Q: What surface of the target does the binder cover?

A: The target is a DRBM domain-containing protein from Acidobacteriota. The binder, a nanobody, covers a face of strands and neighbouring loops, where aromatic and aliphatic side chains lie among charged ones.

Q: These are the starting sequences, with each chain numbered sequentially.

Target: MKPVDYSLERRELAGWPVTIETYKLDEVYHCTIANVDPGARIARADGATREEAEQQAIAKATRYLQQTRRFSTR

Binder: QVQLQESGGGLVQAGGSLRLSCAASGSTDSIRRRGWYRQAPGKEREFVAAIYWNGSTYYADSVKGRFTISRDNAKNTVYLQMNSLKPEDTAVYYCAVSLFDGPDWAYWGQGTQVTVSS

Modelled complex:
Amino acid sequence: MKPVDYSLERRELAGWPVTIETYKLDEVYHCTIANVDPGARIARADGATREEAEQQAIAKATRYLQQTRRFSTR
Amino acid sequence: QVQLQESGGGLVQAGGSLRLSCAASGSTDSIRRRGWYRQAPGKEREFVAAIYWNGSTYYADSVKGRFTISRDNAKNTVYLQMNSLKPEDTAVYYCAVSLFDGPDWAYWGQGTQVTVSS
């Protein structure tokens, strides 16, 4: 199966560099947010629209990153 | 279901190069991203490089500028070109894939040994 509306964006959330990966499968948007390095998943959310999936995933990731002691690898 | 087969490992002197390959078979249309991890004896498995469905690439800081991940979609194969190898790159290298509809890093190869002598 292949996605539609695929996007991958680098952004900073709560001081942490992350990737935001969003795509549609069937009628559902999926958004995964991960650390840029080492690429570990921070949050995932689904929604009927891109905006729903992204907003929910960003809210989850931001809450998690604000509570978590910062670790970074070069 | 996806099956992964690594090849290209071996013994090389410091400063040398190796190219690893990972051929995928099975339900390869479900693959969202492909990556390489490595594990040295007594250490945790660590991320090396990944290539996403749209071709974007990411690298661990320790290998940036020396390693290049690439793919050949027609052959369902991902490559890791390793240049300027150092003894600390010695490890078993694993390829892995993440699916669009499934957990991250759902399938792994058996690993290929890379040994860099000084």

What are the answers based on?

A: Every structure and effect described is computed, not measured. Each variant is built on the running best and compared with it.

Q: If Y58D and F100A were adopted, would they be worth keeping?

A: No, predicted binding declines sharply, and the complex cannot be modelled reliably. In the starting design, binder Tyr58 in CDR2 lies against target Leu8, Arg10, Thr19 and Val36, while Phe100 in CDR3 covers target Pro3, Tyr6 and Tyr23. Losing both rings probably removes too much nonpolar contact.

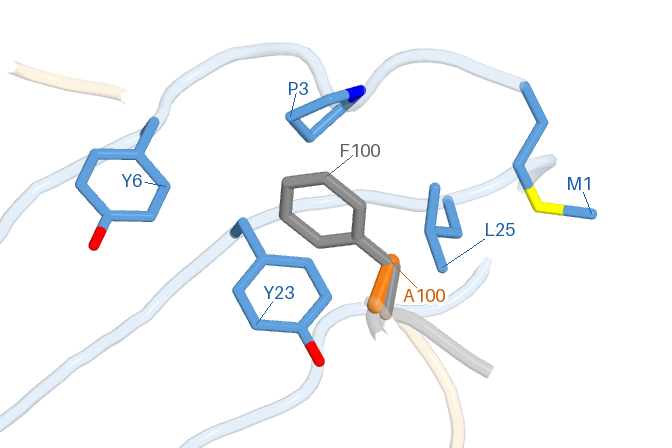
F100A is overlaid on the earlier pose near target Pro3, Tyr6 and Tyr23, with the old side chain gray, the new one orange and target residues blue. These views use one predicted model apiece and draw its polar contacts as dashes; some don't hold up in repeat predictions, and the text doesn't count them.

Q: Suppose D29F, R33H and S56V were introduced. What would happen to binding?

A: It would probably weaken greatly, with no dependable pose. The original residues only graze the target: Asp29 at Met1 and Lys2, Arg33 at Gly39, and Ser56 at Leu8. Such light contacts do not explain the loss.

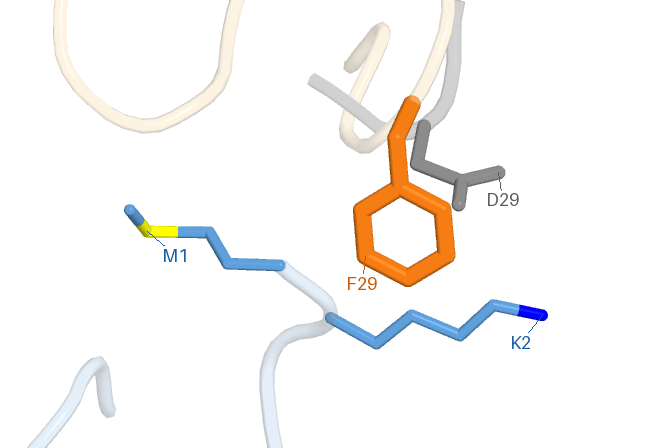
D29F is overlaid on the earlier pose near target Met1 and Lys2.

Q: How would you characterise the impact of S30G, Y52Q and G102E on the bound state?

A: It is predicted to be strongly destabilised, leaving the binder's placement uncertain. Binder Tyr52 rests on target Leu8 and Glu21, whereas Ser30 only brushes target Met1 and Gly102 has no lasting contact. The missing ring is a plausible cause, though it is not isolated.

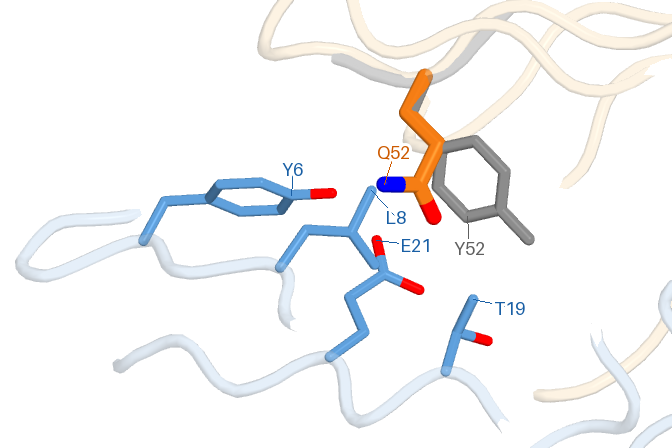
Y52Q is overlaid on the earlier pose near target Leu8 and Glu21.

Q: In which direction do N54Y and Y58K shift affinity?

A: Downward; affinity likely drops steeply, and no trustworthy pose emerges. Binder Asn54 sits against target Tyr6, where a ring may crowd it. Lysine at 58 would also replace a broad packing surface with a positive charge near target Arg10.

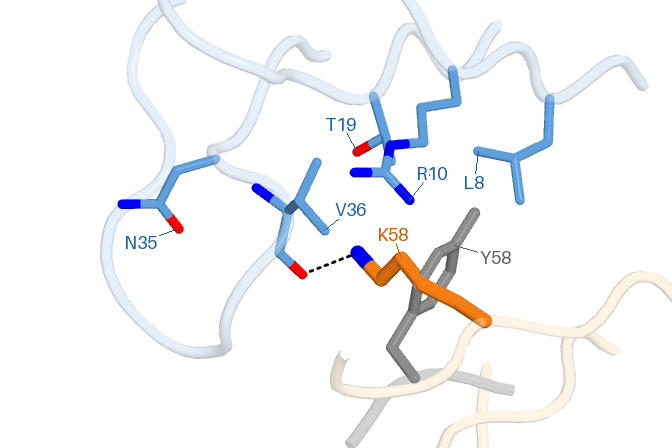
Y58K is shown with target Leu8, Arg10, Thr19 and Val36.

Q: If S30Y, R32K and S56L were made, would binding suffer?

A: Yes, predicted binding suffers badly, with no reliable pose. Binder Arg32 in CDR1 forms a salt bridge with target Glu21 and leans on Tyr23. Lysine keeps the charge but lacks arginine's flat guanidinium group. The added bulk at the marginal positions 30 and 56 could also be responsible.

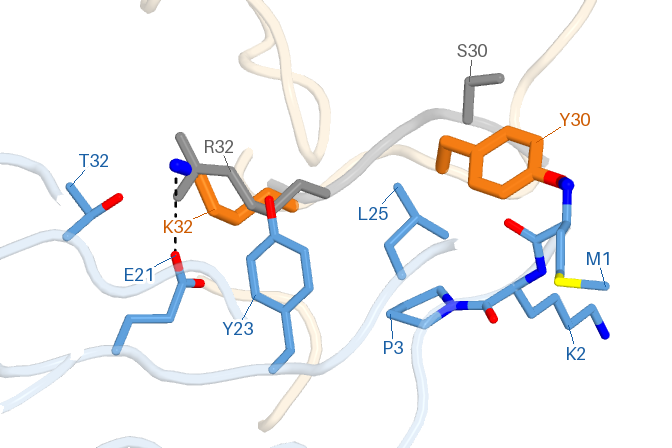
R32K and S30Y are shown with target Met1, Glu21 and Tyr23.

Q: Is the S30G and R32S variant an upgrade or a downgrade?

A: A predicted downgrade, and its pose is uncertain. Serine at binder position 32 is too short and uncharged to replace the salt bridge to target Glu21. That seems costlier than losing Ser30's faint contact, although glycine may also loosen the loop.

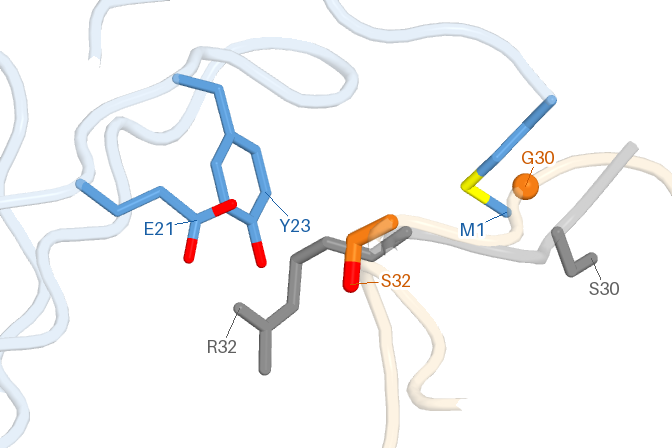
R32S and S30G are overlaid on the earlier pose near target Met1, Glu21 and Tyr23.

Q: Would R32N, W53N and F100L be worth keeping?

A: No, computed binding falls heavily, without a credible pose. Binder Trp53 and Phe100 both lie against target Pro3 and Tyr6, and proline and tyrosine generally pack well with aromatic rings. This variant removes both binder rings along with Arg32's charge.

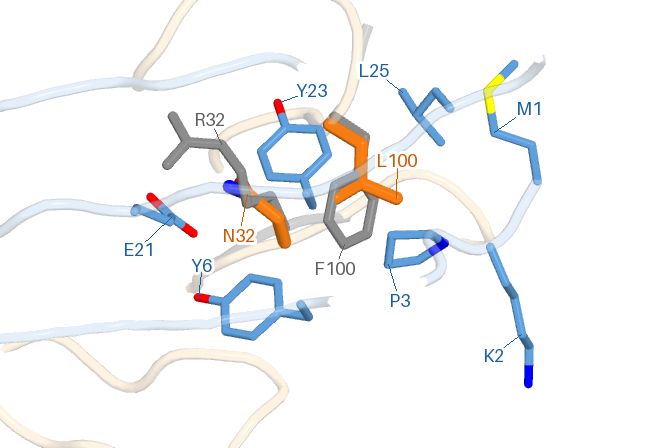
F100L and R32N are overlaid on the earlier pose near target Pro3, Tyr6, Glu21 and Tyr23.

Q: What would happen with N54F and T57I?

A: Binding would probably weaken greatly, and the pose is unresolved. Binder Thr57 has no consistent target contact here. A second ring tried at 54 suggests a poor fit beside target Tyr6, but neither was tried alone.

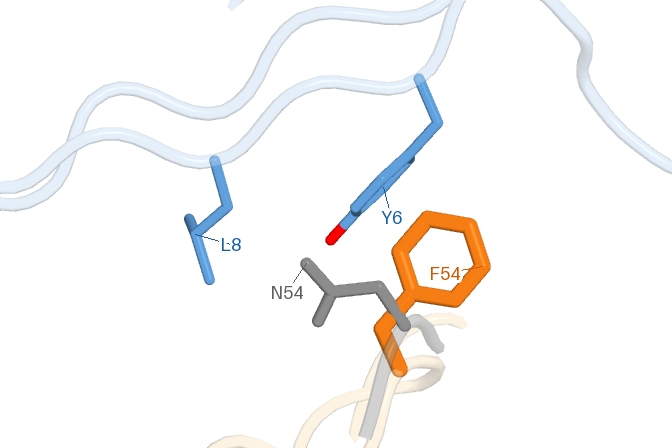
N54F is shown with target Tyr6 and Leu8.

Q: How do W53Y, S56E and D101S affect the bound state?

A: It is predicted to be stabilised, and this becomes the running best. Binder Tyr53 keeps tryptophan's contacts with target Pro3 and Tyr6. Glu56 settles against target Leu8, which serine only skimmed, and its charge may suit nearby Arg10. Ser101 gives up aspartate's faint contacts with target Met1 and Leu25. The credit cannot be divided.

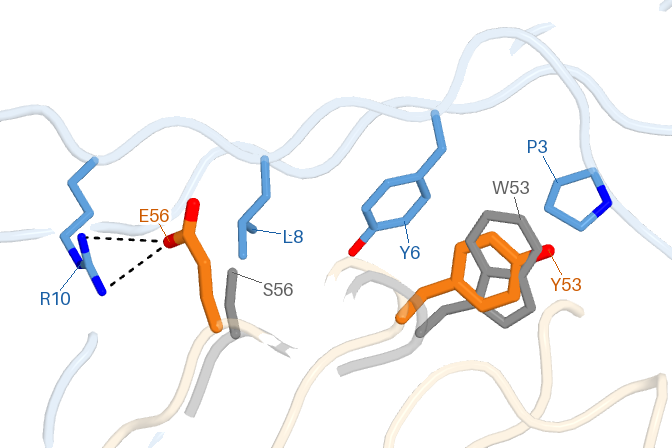
W53Y and S56E are shown with target Pro3, Tyr6, Leu8 and Arg10.

Q: Which way do R34Y and Y58F move affinity?

A: Upward; affinity likely rises, and both mutations join the running best. Binder Phe58 keeps tyrosine's contacts with target Leu8, Thr19 and Val36 and adds Arg10, so the hydroxyl seems dispensable. Position 34 has no regular target contact before or after. In the binder's framework, Phe47 gains contact with target Asp37, and Asp61 no longer sits near that like charge.

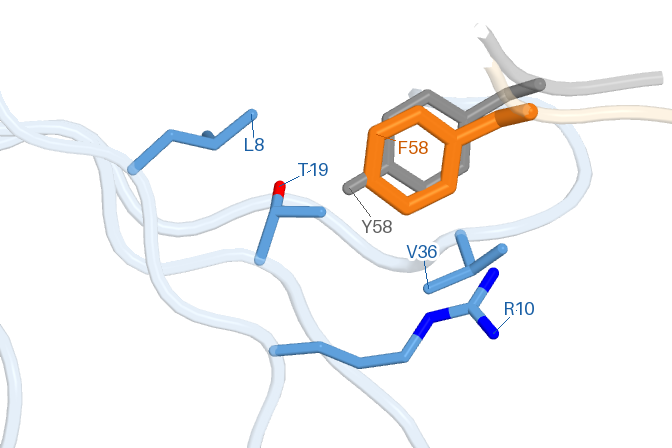
Y58F is shown with target Leu8, Arg10, Thr19 and Val36.

Q: Would binding suffer with R33F and S98D?

A: No, predicted binding improves, making this the running best. Binder Phe33 rests on target Pro38, where arginine had no stable contact, plausibly extending the nonpolar cover of that loop. Position 98 remains without lasting contact. Binder Tyr37 gains a hydrogen bond to target Asp37, and Phe47 reaches Val36, although Ser30 and Phe100 lose hydrogen bonds to target Met1 and Tyr23.

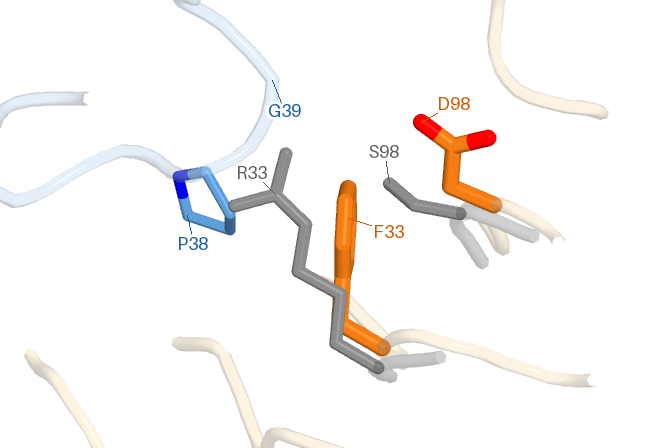
R33F and S98D are shown with target Pro38 and Gly39.

Q: Are F33S and Y53V an upgrade or a downgrade?

A: A large predicted downgrade. Binder Ser33 loses target Pro38, and Val53 keeps Tyr6 but no longer reaches Pro3. Both smaller side chains leave a proline less covered, which may outweigh Phe100's restored backbone hydrogen bond to target Tyr23.

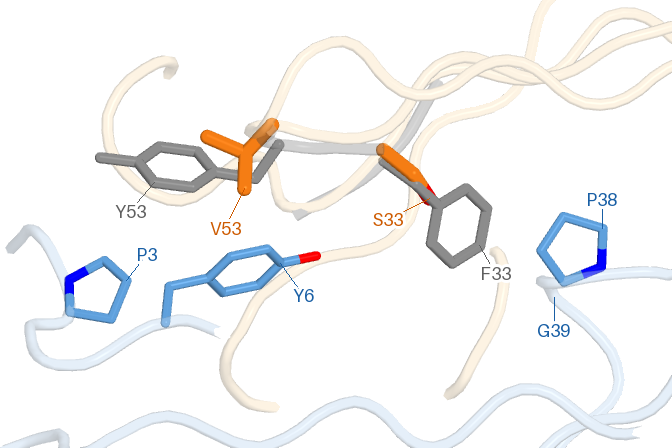
Y53V and F33S are shown with target Pro3, Tyr6 and Pro38.

Q: Would N54M and D104Y be worth adopting?

A: No, predicted binding declines. Binder Met54 still touches target Tyr6. In CDR3, Asp104 forms a salt bridge with target Arg44, whereas tyrosine lies against Arg41 instead. That packing probably fails to replace the charge pair, though methionine may contribute.

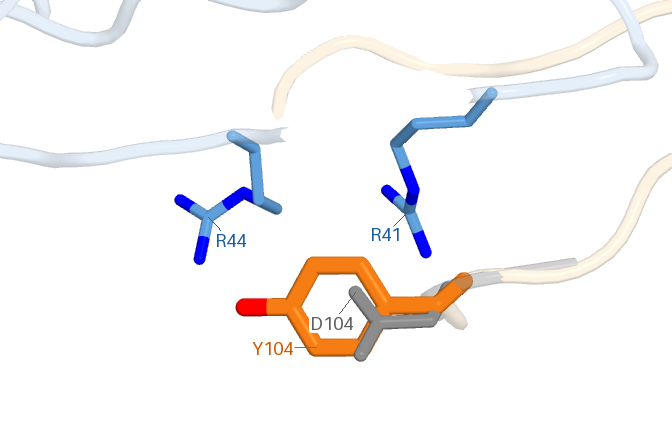
D104Y is shown with target Arg41 and Arg44.

Q: Suppose F33I, F58L and Y59D were introduced. What then?

A: Probably little change in binding, so the running best stands. Binder Ile33 still covers target Pro38, suggesting that a ring is not essential there. Leu58 trades target Leu8, Arg10 and Thr19 for Val36, which Asp59, unlike tyrosine, no longer brushes. A new salt bridge from binder Asp104 to target Arg41 and a hydrogen bond from Trp105 to Pro38's backbone may offset the losses.

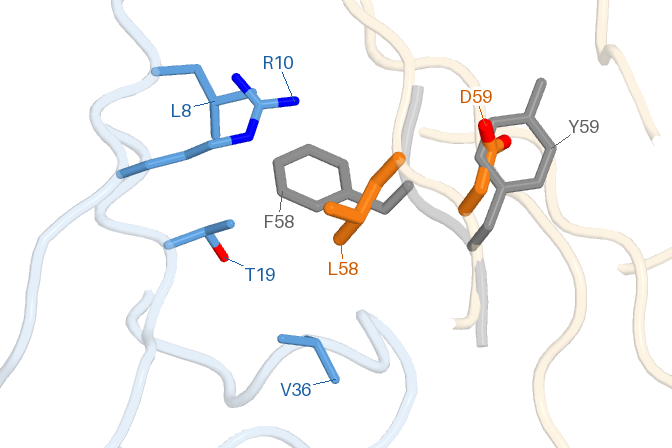
F58L and Y59D are shown with target Leu8, Arg10, Thr19 and Val36.

Q: What do D29G, T57S and F100G do to the bound state?

A: It is predicted to be severely destabilised, with no convincing pose. Glycine removes the binder's Phe100 ring from target Pro3, Tyr6, Tyr23 and Leu25, the likeliest cause. Asp29 only grazes target Lys2, and Thr57's backbone hydrogen bond to target Arg10 is one that serine could in principle keep.

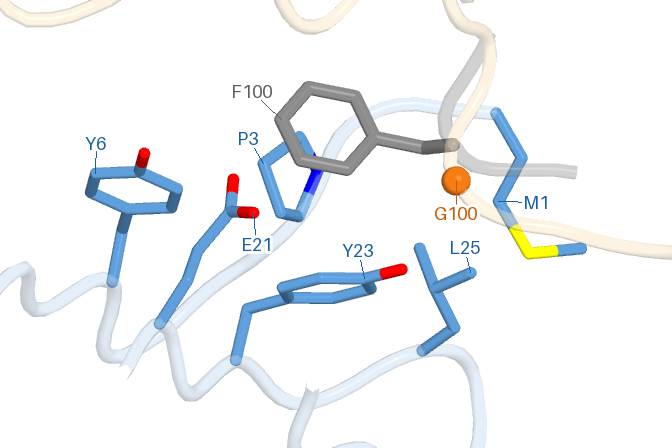
F100G is overlaid on the earlier pose near target Pro3, Tyr6, Tyr23 and Leu25.

Q: In which direction do F33Y, F100E and S101P shift affinity?

A: Downward; affinity likely plunges, and the pose is unreliable. Glutamate at binder position 100 would bring a charge to a largely nonpolar patch, and proline may distort the loop beside it. The effect of adding a hydroxyl near target Pro38 cannot be separated from these.

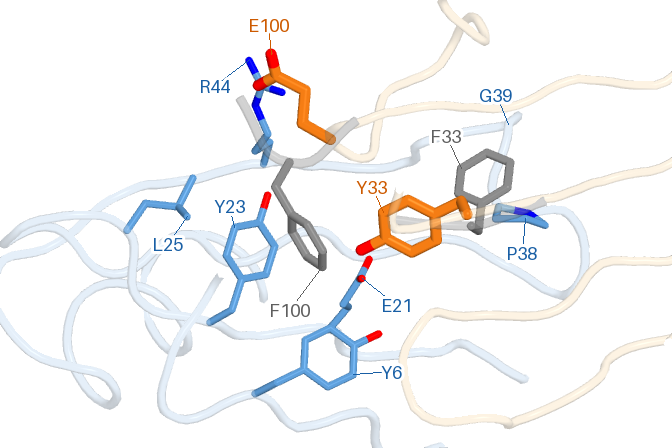
F100E and F33Y are overlaid on the earlier pose near target Tyr6, Tyr23, Leu25 and Pro38.

Q: If F33S and F58Y were made, would binding suffer?

A: Yes, predicted binding suffers greatly. Binder Ser33 again loses target Pro38, while Tyr37 and Phe47 lose target Asp37. Tyr58 touches target Thr19 and Val36 but drops Leu8 and Arg10. Since tyrosine at 58 supported a pose earlier, serine at 33 is the stronger suspect.

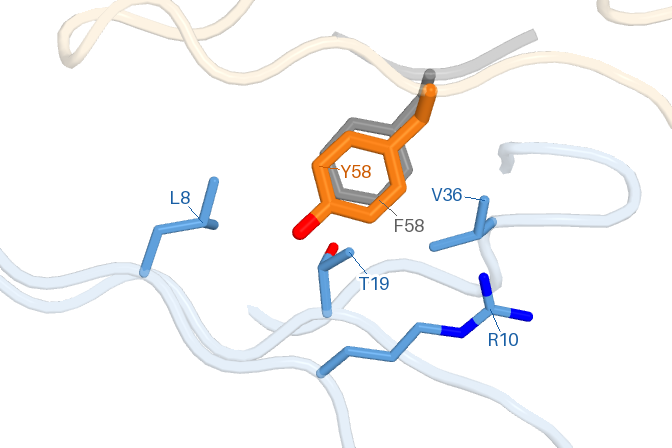
F58Y is shown with target Leu8, Arg10, Thr19 and Val36.

Q: Which design is best overall?

A: The one carrying R33F, R34Y, W53Y, S56E, Y58F, S98D and D101S. It is predicted to bind far better than the start, with a confidently modelled interface.

Final binder: QVQLQESGGGLVQAGGSLRLSCAASGSTDSIRFYGWYRQAPGKEREFVAAIYYNGETFYADSVKGRFTISRDNAKNTVYLQMNSLKPEDTAVYYCAVDLFSGPDWAYWGQGTQVTVSS

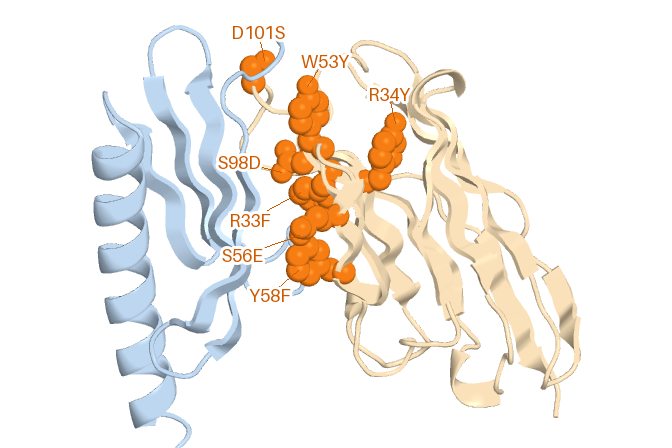
The whole final complex shows the target in pale blue, the binder in pale orange and the side chains changed from the start as orange spheres.

Q: What does this target want from a binder?

A: The predictions favor nonpolar cover for its prolines and strand face. Binder Phe100 and an aromatic residue at 53 cover target Pro3 and Tyr6. Phenylalanine, or perhaps isoleucine, at 33 joins Phe47 and Tyr52 on target Pro38. Phe58 lies across target Leu8, Arg10 and Thr19, though leucine is tolerated in one combination.

They also favor complementary polar partners: binder Arg32 with target Glu21, Glu56 with Arg10, Asp104 with Arg44, and Tyr37 with Asp37.

They disfavor replacing binder Arg32, Tyr52 or Phe100, serine at 33, valine or asparagine at 53, bulky residues at 54, a charge at 58 and tyrosine at 104. Every mutation comes in combination, so each preference is an inference.